# Fitting a minibinder to a clostridial ferredoxin

The surface covered by this 92-residue minibinder belongs to a ferredoxin from Clostridia. It is made mostly of helices and loops, with valine, leucine and phenylalanine side chains lying among charged and polar groups.

Target sequence: MKVRIDGKKIEANLGETILEAAKRAGVEIPTLCYNEAFGGQGVCRMCMVEVKEGDRKRLVASCTYPITGEIEVQTNTPELREIRRNIVTLLYRRAPNSDFMKKLYQEYEGTAVEPVDPEESCIMCRLCVKACEKVGAYAISTIMRGTEKRVATPFDEASPACIGCSACADICPTRSIAVRKENGRLEIWHKSFEMYRCEVCGNCFSTLPVKEHVREQLDFVVSGENLCPNCRRKKLAGDVAEVSKNK

Starting binder: QNPKEVYEKTKKYDFFFLIGKSEQSYNKIYIAFEKFYKAMVKEESSLSKEAQEKFEELEEQIIELGEYEDYEDADDVIEKIFKIREEIYELL

Folding the sequences together gives this model.
């Protein structure tokens, strides 16, 4: 199926989103709530594009809009730039307290705005919630409404569902999720986890629930080796090199 | 287990790596790479010529992983391995 994005002719797969087609063709569309692992959420609206289909023009969220016919797409019109500037201004009004948002606000030349809470850093992109769902833990969700919306565990208490994987903190663009590693323990979301140590270098690298989670998902008999990523990577590379040399 | 089954059971860790780059997520993908590699070695003699060429590319990229001092510096190689494993899977 043929589409045109910013003048480039692109062969698109039926049902592929505009954002996916653009990325494959090297056309950059800004996003705040998108990740390749789970796709677009359509909540931030930074990915808005102009679609022309016949004589009709309209604005759509490229991260969720499926390509079902021949279309022409413009990703960076003056109207789209103004929309993105307004979105960034509103996000900064909500969440001024992060280097990420301060830089984004400056980049998009945000207009004058009075922050709602000068200490707030979360932009409610929900990437952390989606990461937790994709892991299969489902330990966090959005709660409350309007300006009181936030991400939390149930009752702001430690959740039995949390495994201490830190995926939520790692994906957070504003670094709004606290992780503490101290004395062989990892603390996140009101919960403390004992960590495994690497049997080669002694560094802490995983939690007990994460190790059990991996075993259950792989359906493999896993050796008793407890290697951190550096030691595992080097061992793997060395083992492959040895096998390859003997060919 | 054959390499097709191994890939199907472990491909989700490629996506887990994409959502959060933690020590745990790096370890999951290295385990996935190791299991896939071992399964491929067992069936190497029965692979098509095209699959054997891709398997050689896989070996080269896995060896390259060991050339980095820190695991965080090897992300480009990891992403190449994701693509090569998928290409091999489609040839199996």
């Amino acid at each position: 199926m043929k589409v045109r994005i910013d003048g480039k002719k692109i062969e698109a797969n039926l049902g592929e989103t505009i954002l996916e087609a653009a990325k494959r063709a090297g056309v950059e569309i800004p996003t705040l709530c998108y990740n390749e692992a789970f796709g677009g959420q359509g909540v931030c609206r930074m990915c808005m594009v102009e679609v022309k289909e016949g004589d009709r023009k309209r604005l759509v969220a490229s991260c969720t809009y499926p390509i079902t016919g021949e279309i022409e797409v413009q990703t960076n019109t003056p109207e789209l730039r103004e929309i993105r500037r307004n979105i960034v201004t509103l996000l900064y009004r909500r969440a001024p307290n992060s280097d990420f948002m301060k830089k984004l606000y400056q980049e998009y030349e945000g207009t004058a705005v009075e922050p709602v809470d000068p200490e707030e850093s979360c932009i409610m992109c929900r990437l952390c919630v989606k990461a937790c769902e994709k892991v299969g833990a489902y330990a966090i969700s959005t709660i409350m409404r309007g300006t009181e919306k936030r991400v939390a565990t149930p009752f702001d208490e430690a959740s039995p569902a949390c495994i201490g994987c830190s995926a939520c903190a790692d994906i957070c663009p504003t670094r709004s999720i606290a992780v503490r590693k101290e004395n062989g323990r990892l603390e996140i979301w009101h919960k403390s986890f004992e960590m495994y140590r690497c049997e080669v270098c002694g560094n802490c690298f995983s939690t007990l629930p994460v190790k059990e989670h991996v075993r259950e998902q792989l359906d493999f008999v896993v050796s008793g080796e407890n290697l951190c990523p550096n030691c595992r990577r080097k061992k793997l590379a060395g083992d492959v090199a040895e096998v390859s040399k003997n060919k | 287990q054959n390499p097709k089954e191994v890939y199907e059971k472990t491909k989700k860790y490629d996506f887990f790596f994409l959502i959060g780059k933690s020590e745990q997520s790096y370890n999951k993908i290295y385990i996935a790479f190791e299991k896939f590699y071992k399964a491929m070695v067992k069936e190497e003699s029965s692979l098509s010529k095209e699959a054997q060429e891709k398997f050689e590319e896989l070996e080269e990229q896995i060896i390259e992983l060991g050339e980095y001092e820190d695991y965080e510096d090897a992300d480009d190689v990891i992403e190449k391995i994701f693509k090569i494993r998928e290409e091999i899977y489609e040839l199996l």

All structures here were computed, and each change in binding reflects a prediction model's assessment of the interface rather than a measurement. Each variant was built on the current lead, initially the starting binder, and all substitutions were in the binder.

## Glu23 to Lys and Asp70 to Glu

Changing Glu23 to Lys and Asp70 to Glu left predicted binding about the same. Lys23 still lay against the target's Phe205 and Pro229 and added a hydrogen bond to its Cys204 backbone, while Glu70 bonded to target Asn230. A lost backbone bond from binder Glu69 to target Arg233 may have offset these gains.

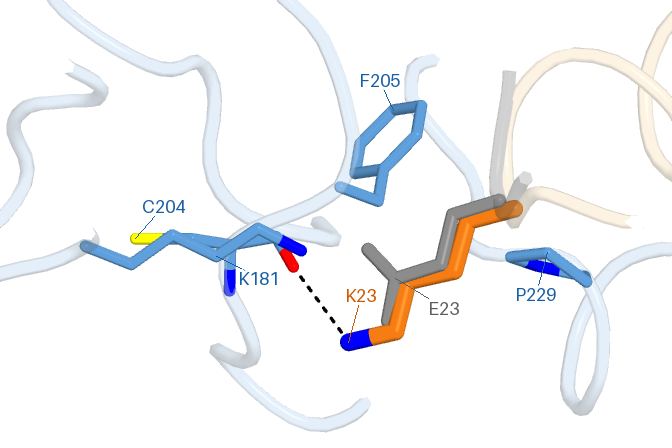
Glu23 to Lys, with the old side chain gray, the new one orange, and target residues including Cys204, Phe205 and Pro229 blue. In every panel, a dashed line is a polar contact in that particular model; the text follows the consensus of the predictions, so the two can differ.

## Lys9 to Arg and Glu59 to Trp

Lys9 to Arg with Glu59 to Trp was predicted to make little difference. Arg9, in helix 1, stayed on target Phe220. In helix 3, Trp59 gave up a salt bridge to target Lys247 but rested against that lysine, Val240 and Ser244, perhaps trading charge attraction for comparable packing.

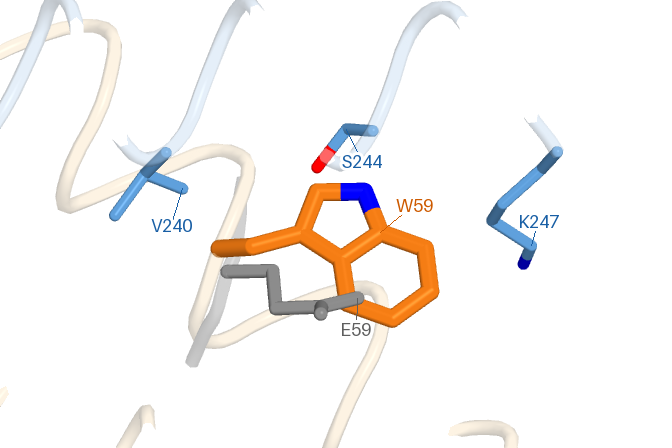
Glu59 to Trp beside target Val240, Ser244 and Lys247.

## Ile62 to Glu and Glu69 to Val

Predicted binding held steady with Ile62 to Glu and Glu69 to Val. Ile62 had touched the target's Leu236 and Val240, whereas the charged glutamate kept only Val240. Loop residue 69 still bonded to target Arg233 and added Asn230, using backbone atoms that valine also supplies.

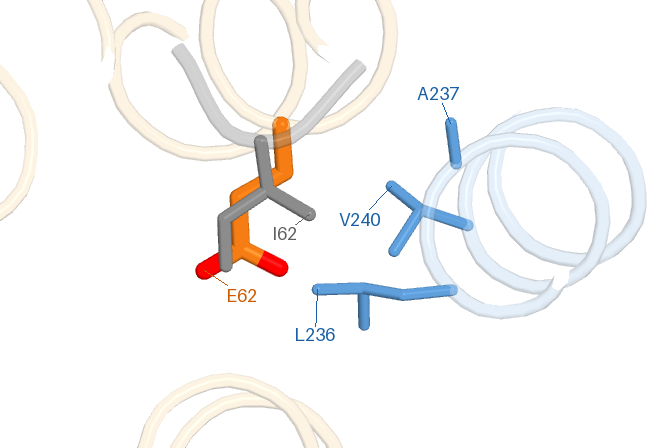
Ile62 to Glu near target Leu236, Ala237 and Val240.

## Asn27 to Asp and Ile63 to Glu

Asn27 to Asp and Ile63 to Glu were predicted neither to strengthen nor to weaken binding. Position 27 exchanged hydrogen bonds with the target's Leu227 backbone and Arg232 for a salt bridge to its Lys211, possibly an even trade. Glu63 remained on target Val240 and Ala241 and bonded to Ser244.

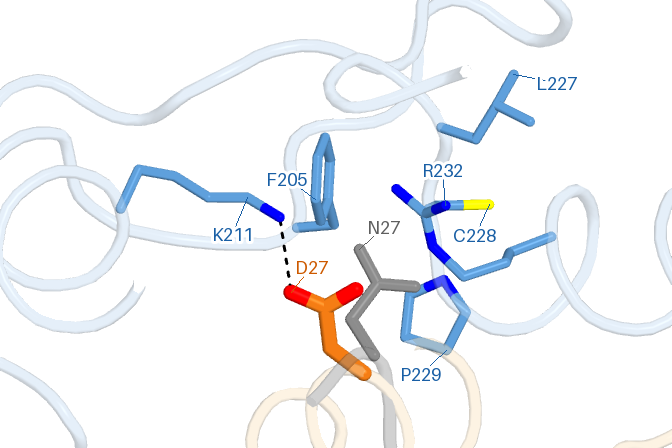
Asn27 to Asp among target Lys211, Leu227, Pro229 and Arg232.

## Leu18 to Lys and Tyr30 to Phe

With Leu18 to Lys and Tyr30 to Phe, modelled binding was essentially unchanged. Lys18 formed a salt bridge with target Glu36 but lost the backbone bond to neighboring Asn35. Phe30 met the target's Pro229, Arg232 and Arg233 as tyrosine had, suggesting that the hydroxyl was dispensable.

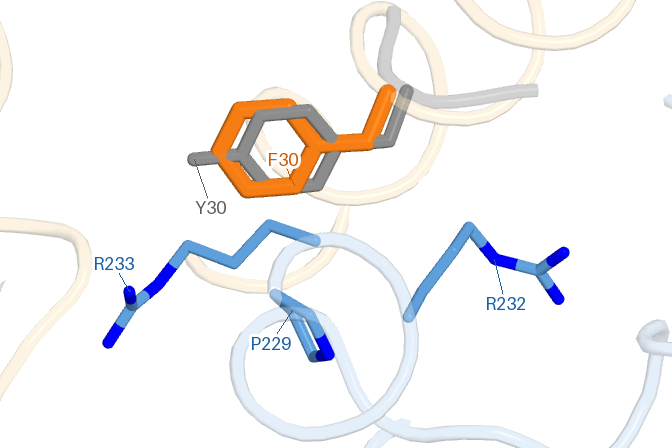
Tyr30 to Phe with target Pro229, Arg232 and Arg233.

## Leu18 to Glu and Glu59 to Leu

The variant carrying Leu18 to Glu and Glu59 to Leu matched the current lead in predicted binding. Glu18 put a negative charge near target Glu36, and Leu59 kept target Val240 but lost the Lys247 salt bridge. New packing by binder Phe33 and Tyr37 against target Leu236 may have compensated.

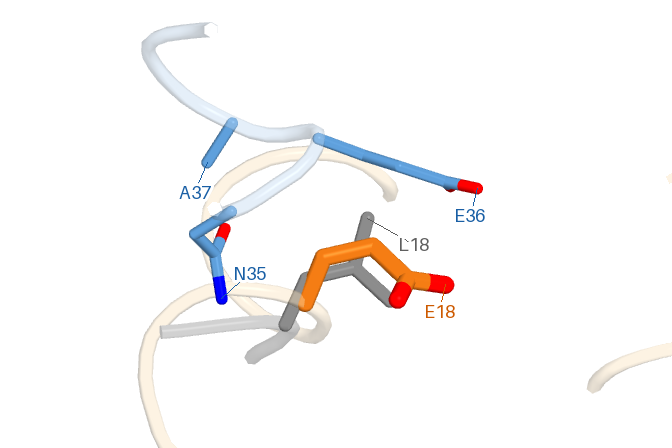
Leu18 to Glu beside target Asn35, Glu36 and Ala37.

## Gln24 to Asn and Asp70 to Ser

Gln24 to Asn plus Asp70 to Ser had no clear effect on predicted binding. One carbon shorter, Asn24 kept target Val210 but no longer reached the target's Cys165 or Gly164 backbone. Ser70, like the aspartate, only grazed target Asn230 and Arg233.

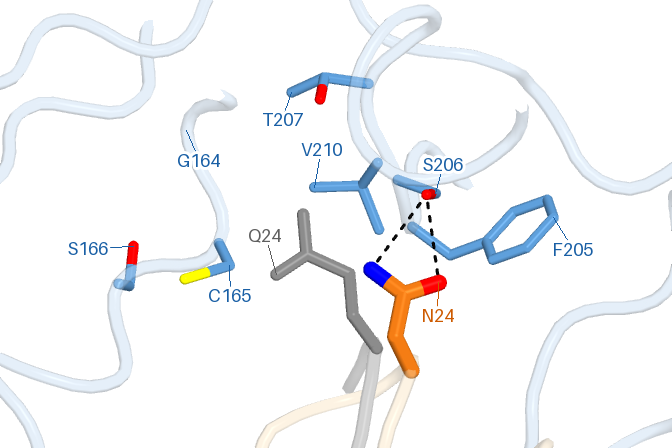
Gln24 to Asn near target Gly164, Cys165 and Val210.

## Ile19 to Arg and Gln24 to Met

Binding was predicted to stay level after Ile19 to Arg and Gln24 to Met. Position 19 moved from the target's Ala131 and Lys134 to its Glu36 and Ala37. Met24 lost the bond to target Gly164 but found nonpolar partners in Val135 and Val214, which plausibly made up for it.

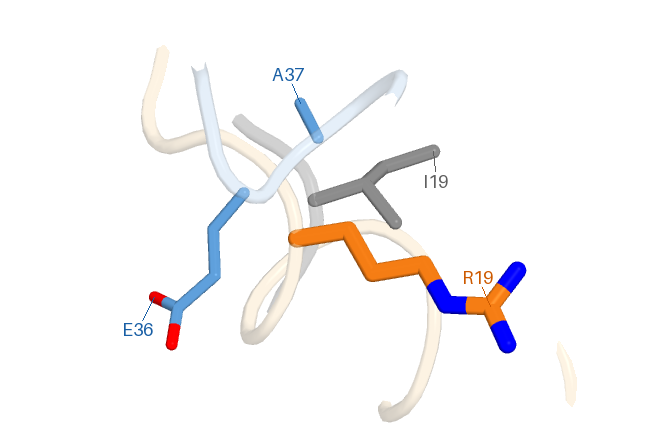
Ile19 to Arg by target Glu36 and Ala37, with the old binder overlaid on the new pose.

## Ile63 to Gln and Asp70 to Ser

Together, Ile63 to Gln and Asp70 to Ser were predicted to strengthen binding, and this variant became the current lead. Local contacts did not explain why: Gln63 kept target Val240 and Ala241, and Ser70 remained peripheral. Elsewhere, binder Lys9 left target Phe220 for a salt bridge with Asp219. Neither substitution was tested alone.

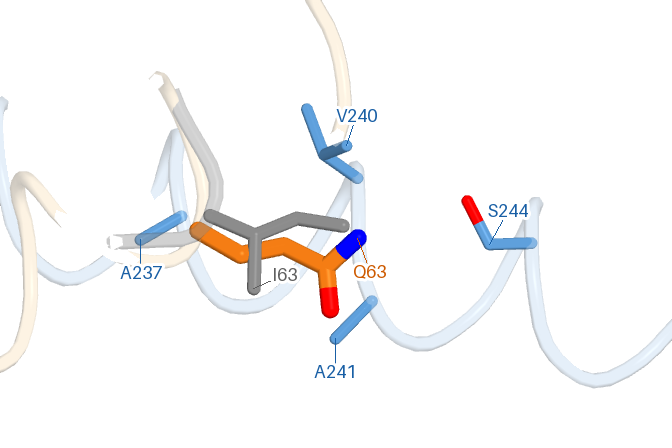
Ile63 to Gln alongside target Val240, Ala241 and Ser244.

## Lys28 to Leu and Gln63 to Ile

Lys28 to Leu, paired with the reversal of Gln63 to Ile, left predicted binding much as it was. Position 28 stayed on target Val214, and position 63 on target Val240 and Ala241. Glutamine may have mattered little, or the leucine may have masked its loss.

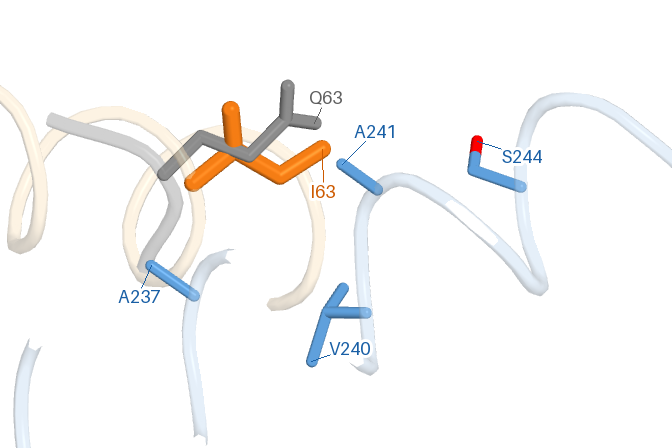
Gln63 to Ile with target Ala237, Val240 and Ala241.

## Tyr13 to Ile and Ser22 to Tyr

No real shift in binding was predicted for Tyr13 to Ile and Ser22 to Tyr. Ile13 still touched target Leu218 but lost the hydrogen bonds to the target backbone there and at Gln217. Tyr22 added packing against the target's Cys165, Ala167 and Asp170, perhaps balancing that loss.

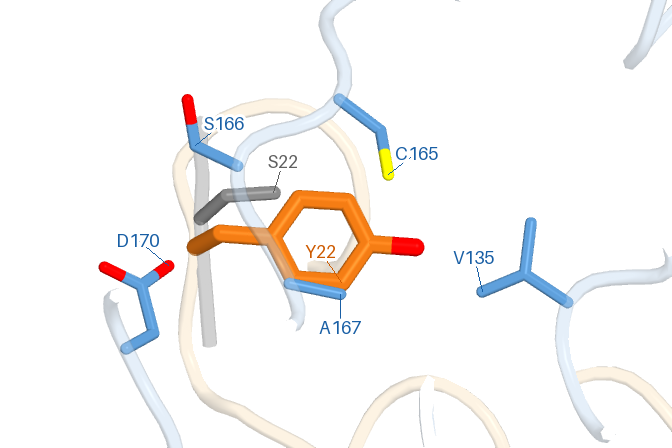
Ser22 to Tyr beside target Cys165, Ala167 and Asp170.

## Glu44 to Asp and Glu59 to Gln

Glu44 to Asp with Glu59 to Gln was predicted to weaken binding. Both glutamates had formed salt bridges with target Lys247, and neither the shorter Asp44 nor the neutral Gln59 did. Since earlier variants had tolerated replacing Glu59, the likely problem was losing the Glu44 bridge, or both at once.

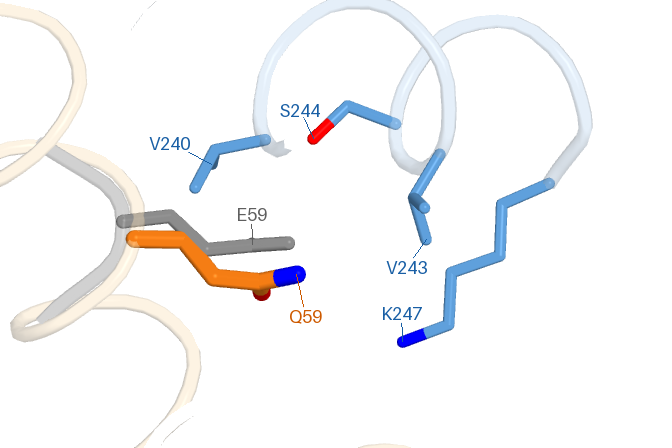
Glu59 to Gln near target Val240 and Lys247.

## Gln24 to Arg and Glu34 to Gly

Predicted binding weakened sharply with Gln24 to Arg and Glu34 to Gly. Arg24 gave up the target's Gly164, Cys165, Ser206 and Val210 for Val214. Gly34 lost a salt bridge to target Arg232 and most of its contact with Leu236. Glycine can also destabilize a helix, so either substitution could have been responsible.

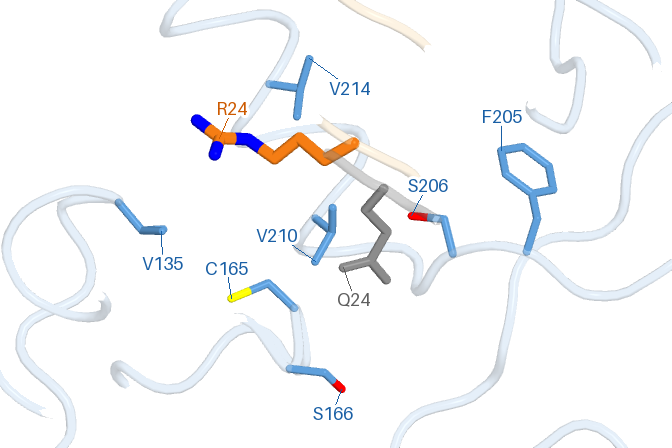
Gln24 to Arg among target Cys165, Ser206, Val210 and Val214.

## Lys28 to Ile and Glu67 to Lys

Lys28 to Ile and Glu67 to Lys strengthened predicted binding, and both joined the current lead. Ile28 kept lysine's contact with target Val214, a nonpolar partner that probably suited it better, while binder Ile31 gained target Phe220. Position 67 had no stable contact before or after, though an indirect contribution remained possible.

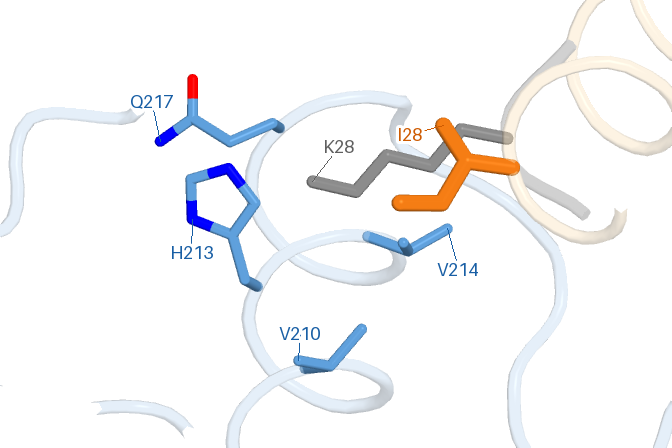
Lys28 to Ile with target Val210, His213, Val214 and Gln217.

## Ala39 to Val and Val41 to Asp

The combination of Ala39 to Val and Val41 to Asp was predicted to strengthen binding and was carried forward. Neither helix 2 position had engaged the target consistently. Val39 still did not, but Asp41 formed a salt bridge with target Lys247, a plausible source of the gain, although untested by itself.

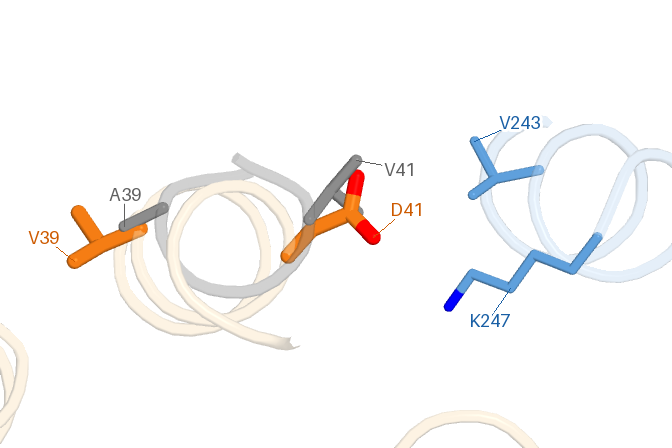
Val41 to Asp and Ala39 to Val, shown with target Val243 and Lys247.

## Ile28 to Lys and Ser70 to Asp

Returning Ile28 to Lys and Ser70 to Asp weakened predicted binding. Isoleucine had by now spanned the target's Val210 and Val214, whereas lysine reached only Val214. Position 70 stayed at the fringe either way, so the contacts pointed toward position 28 without settling the matter.

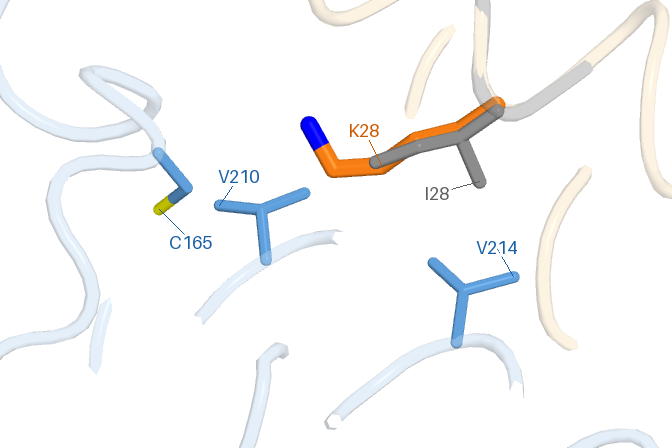
Ile28 to Lys near target Cys165, Val210 and Val214.

## Gln24 to Phe and Ala32 to Leu

For Gln24 to Phe with Ala32 to Leu, the prediction was weaker binding. Phe24 lay against the target's Val135, Cys165 and Val210, but its ring could not replace glutamine's hydrogen bonds to the Gly164 and Cys165 backbone, a possible cost. Leu32 lost alanine's faint contact with target Leu218.

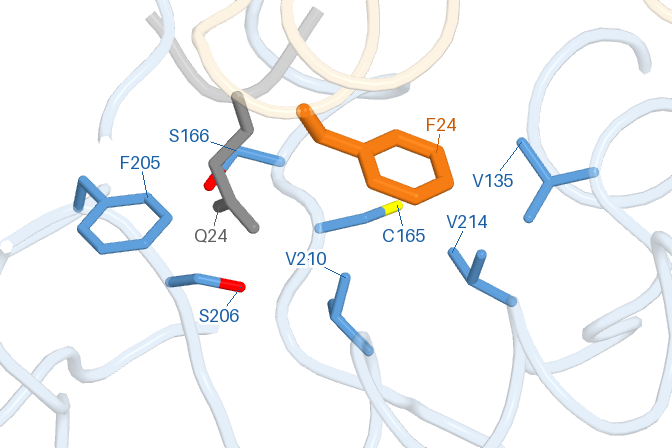
Gln24 to Phe among target Val135, Cys165 and Val210.

## Ile19 to Phe and Ser22 to Phe

Ile19 to Phe and Ser22 to Phe were predicted to weaken binding. Phe19 kept target Ile171 but traded Phe38 and Ala167 for other partners, including Ala131 and Val135. Phe22 replaced a hydrogen bond to target Asp170 with packing. Binder Phe15 and Phe16 both left target Val135, suggesting that the added bulk displaced its neighbors.

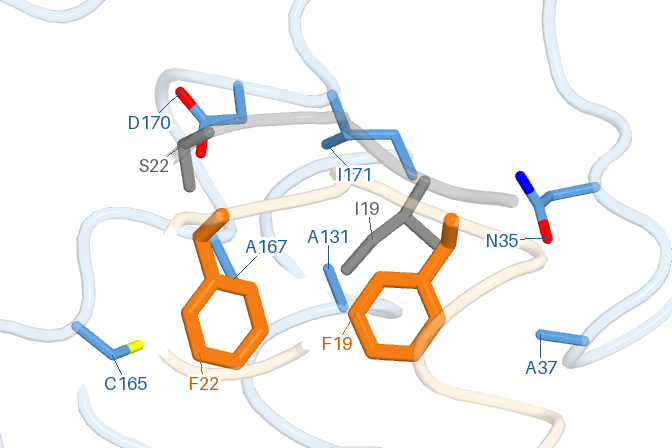
Ile19 to Phe and Ser22 to Phe with target Ala131, Ala167, Asp170 and Ile171.

## The resulting design

The best design combined Lys28 to Ile, Ala39 to Val, Val41 to Asp, Ile63 to Gln, Glu67 to Lys and Asp70 to Ser. It was predicted to bind far more strongly than the starting binder, with a confidently modelled interface.

Final binder: QNPKEVYEKTKKYDFFFLIGKSEQSYNIIYIAFEKFYKVMDKEESSLSKEAQEKFEELEEQIQELGKYESYEDADDVIEKIFKIREEIYELL

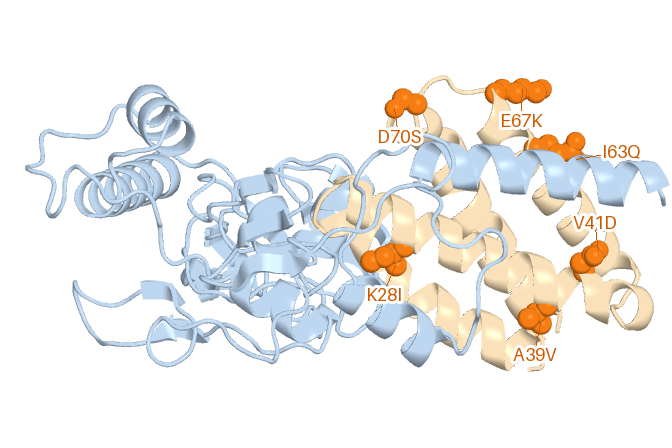
The final complex, with the target pale blue, the binder pale orange and the substituted side chains as orange spheres.

## What this target wants from a binder

The predictions favored nonpolar packing along binder helix 2: Ile28 on target Val210 and Val214, Ile31 on target Phe220 and Val222, and an aromatic ring at position 30 against target Pro229. On either side, binder Phe15 and Phe16 covered target Val135, and positions 62 and 63 covered target Val240.

They also favored acidic residues facing the target's positive charges, with binder Asp41, Glu44 and Glu59 around Lys247 and binder Glu34 beside Arg232. Binder Ser22 and Gln24 supplied hydrogen bonds to target Asp170 and the Gly164 loop, though variants with Tyr22, Asn24 or Met24 were tolerated.

Because substitutions came in pairs, the warnings apply to combinations. The predictions argued against leaving target Lys247 without an acidic partner and, on the binder, against pairing Arg24 with Gly34 or Phe24 with Leu32, placing phenylalanine at both 19 and 22, or restoring charges at both 28 and 70.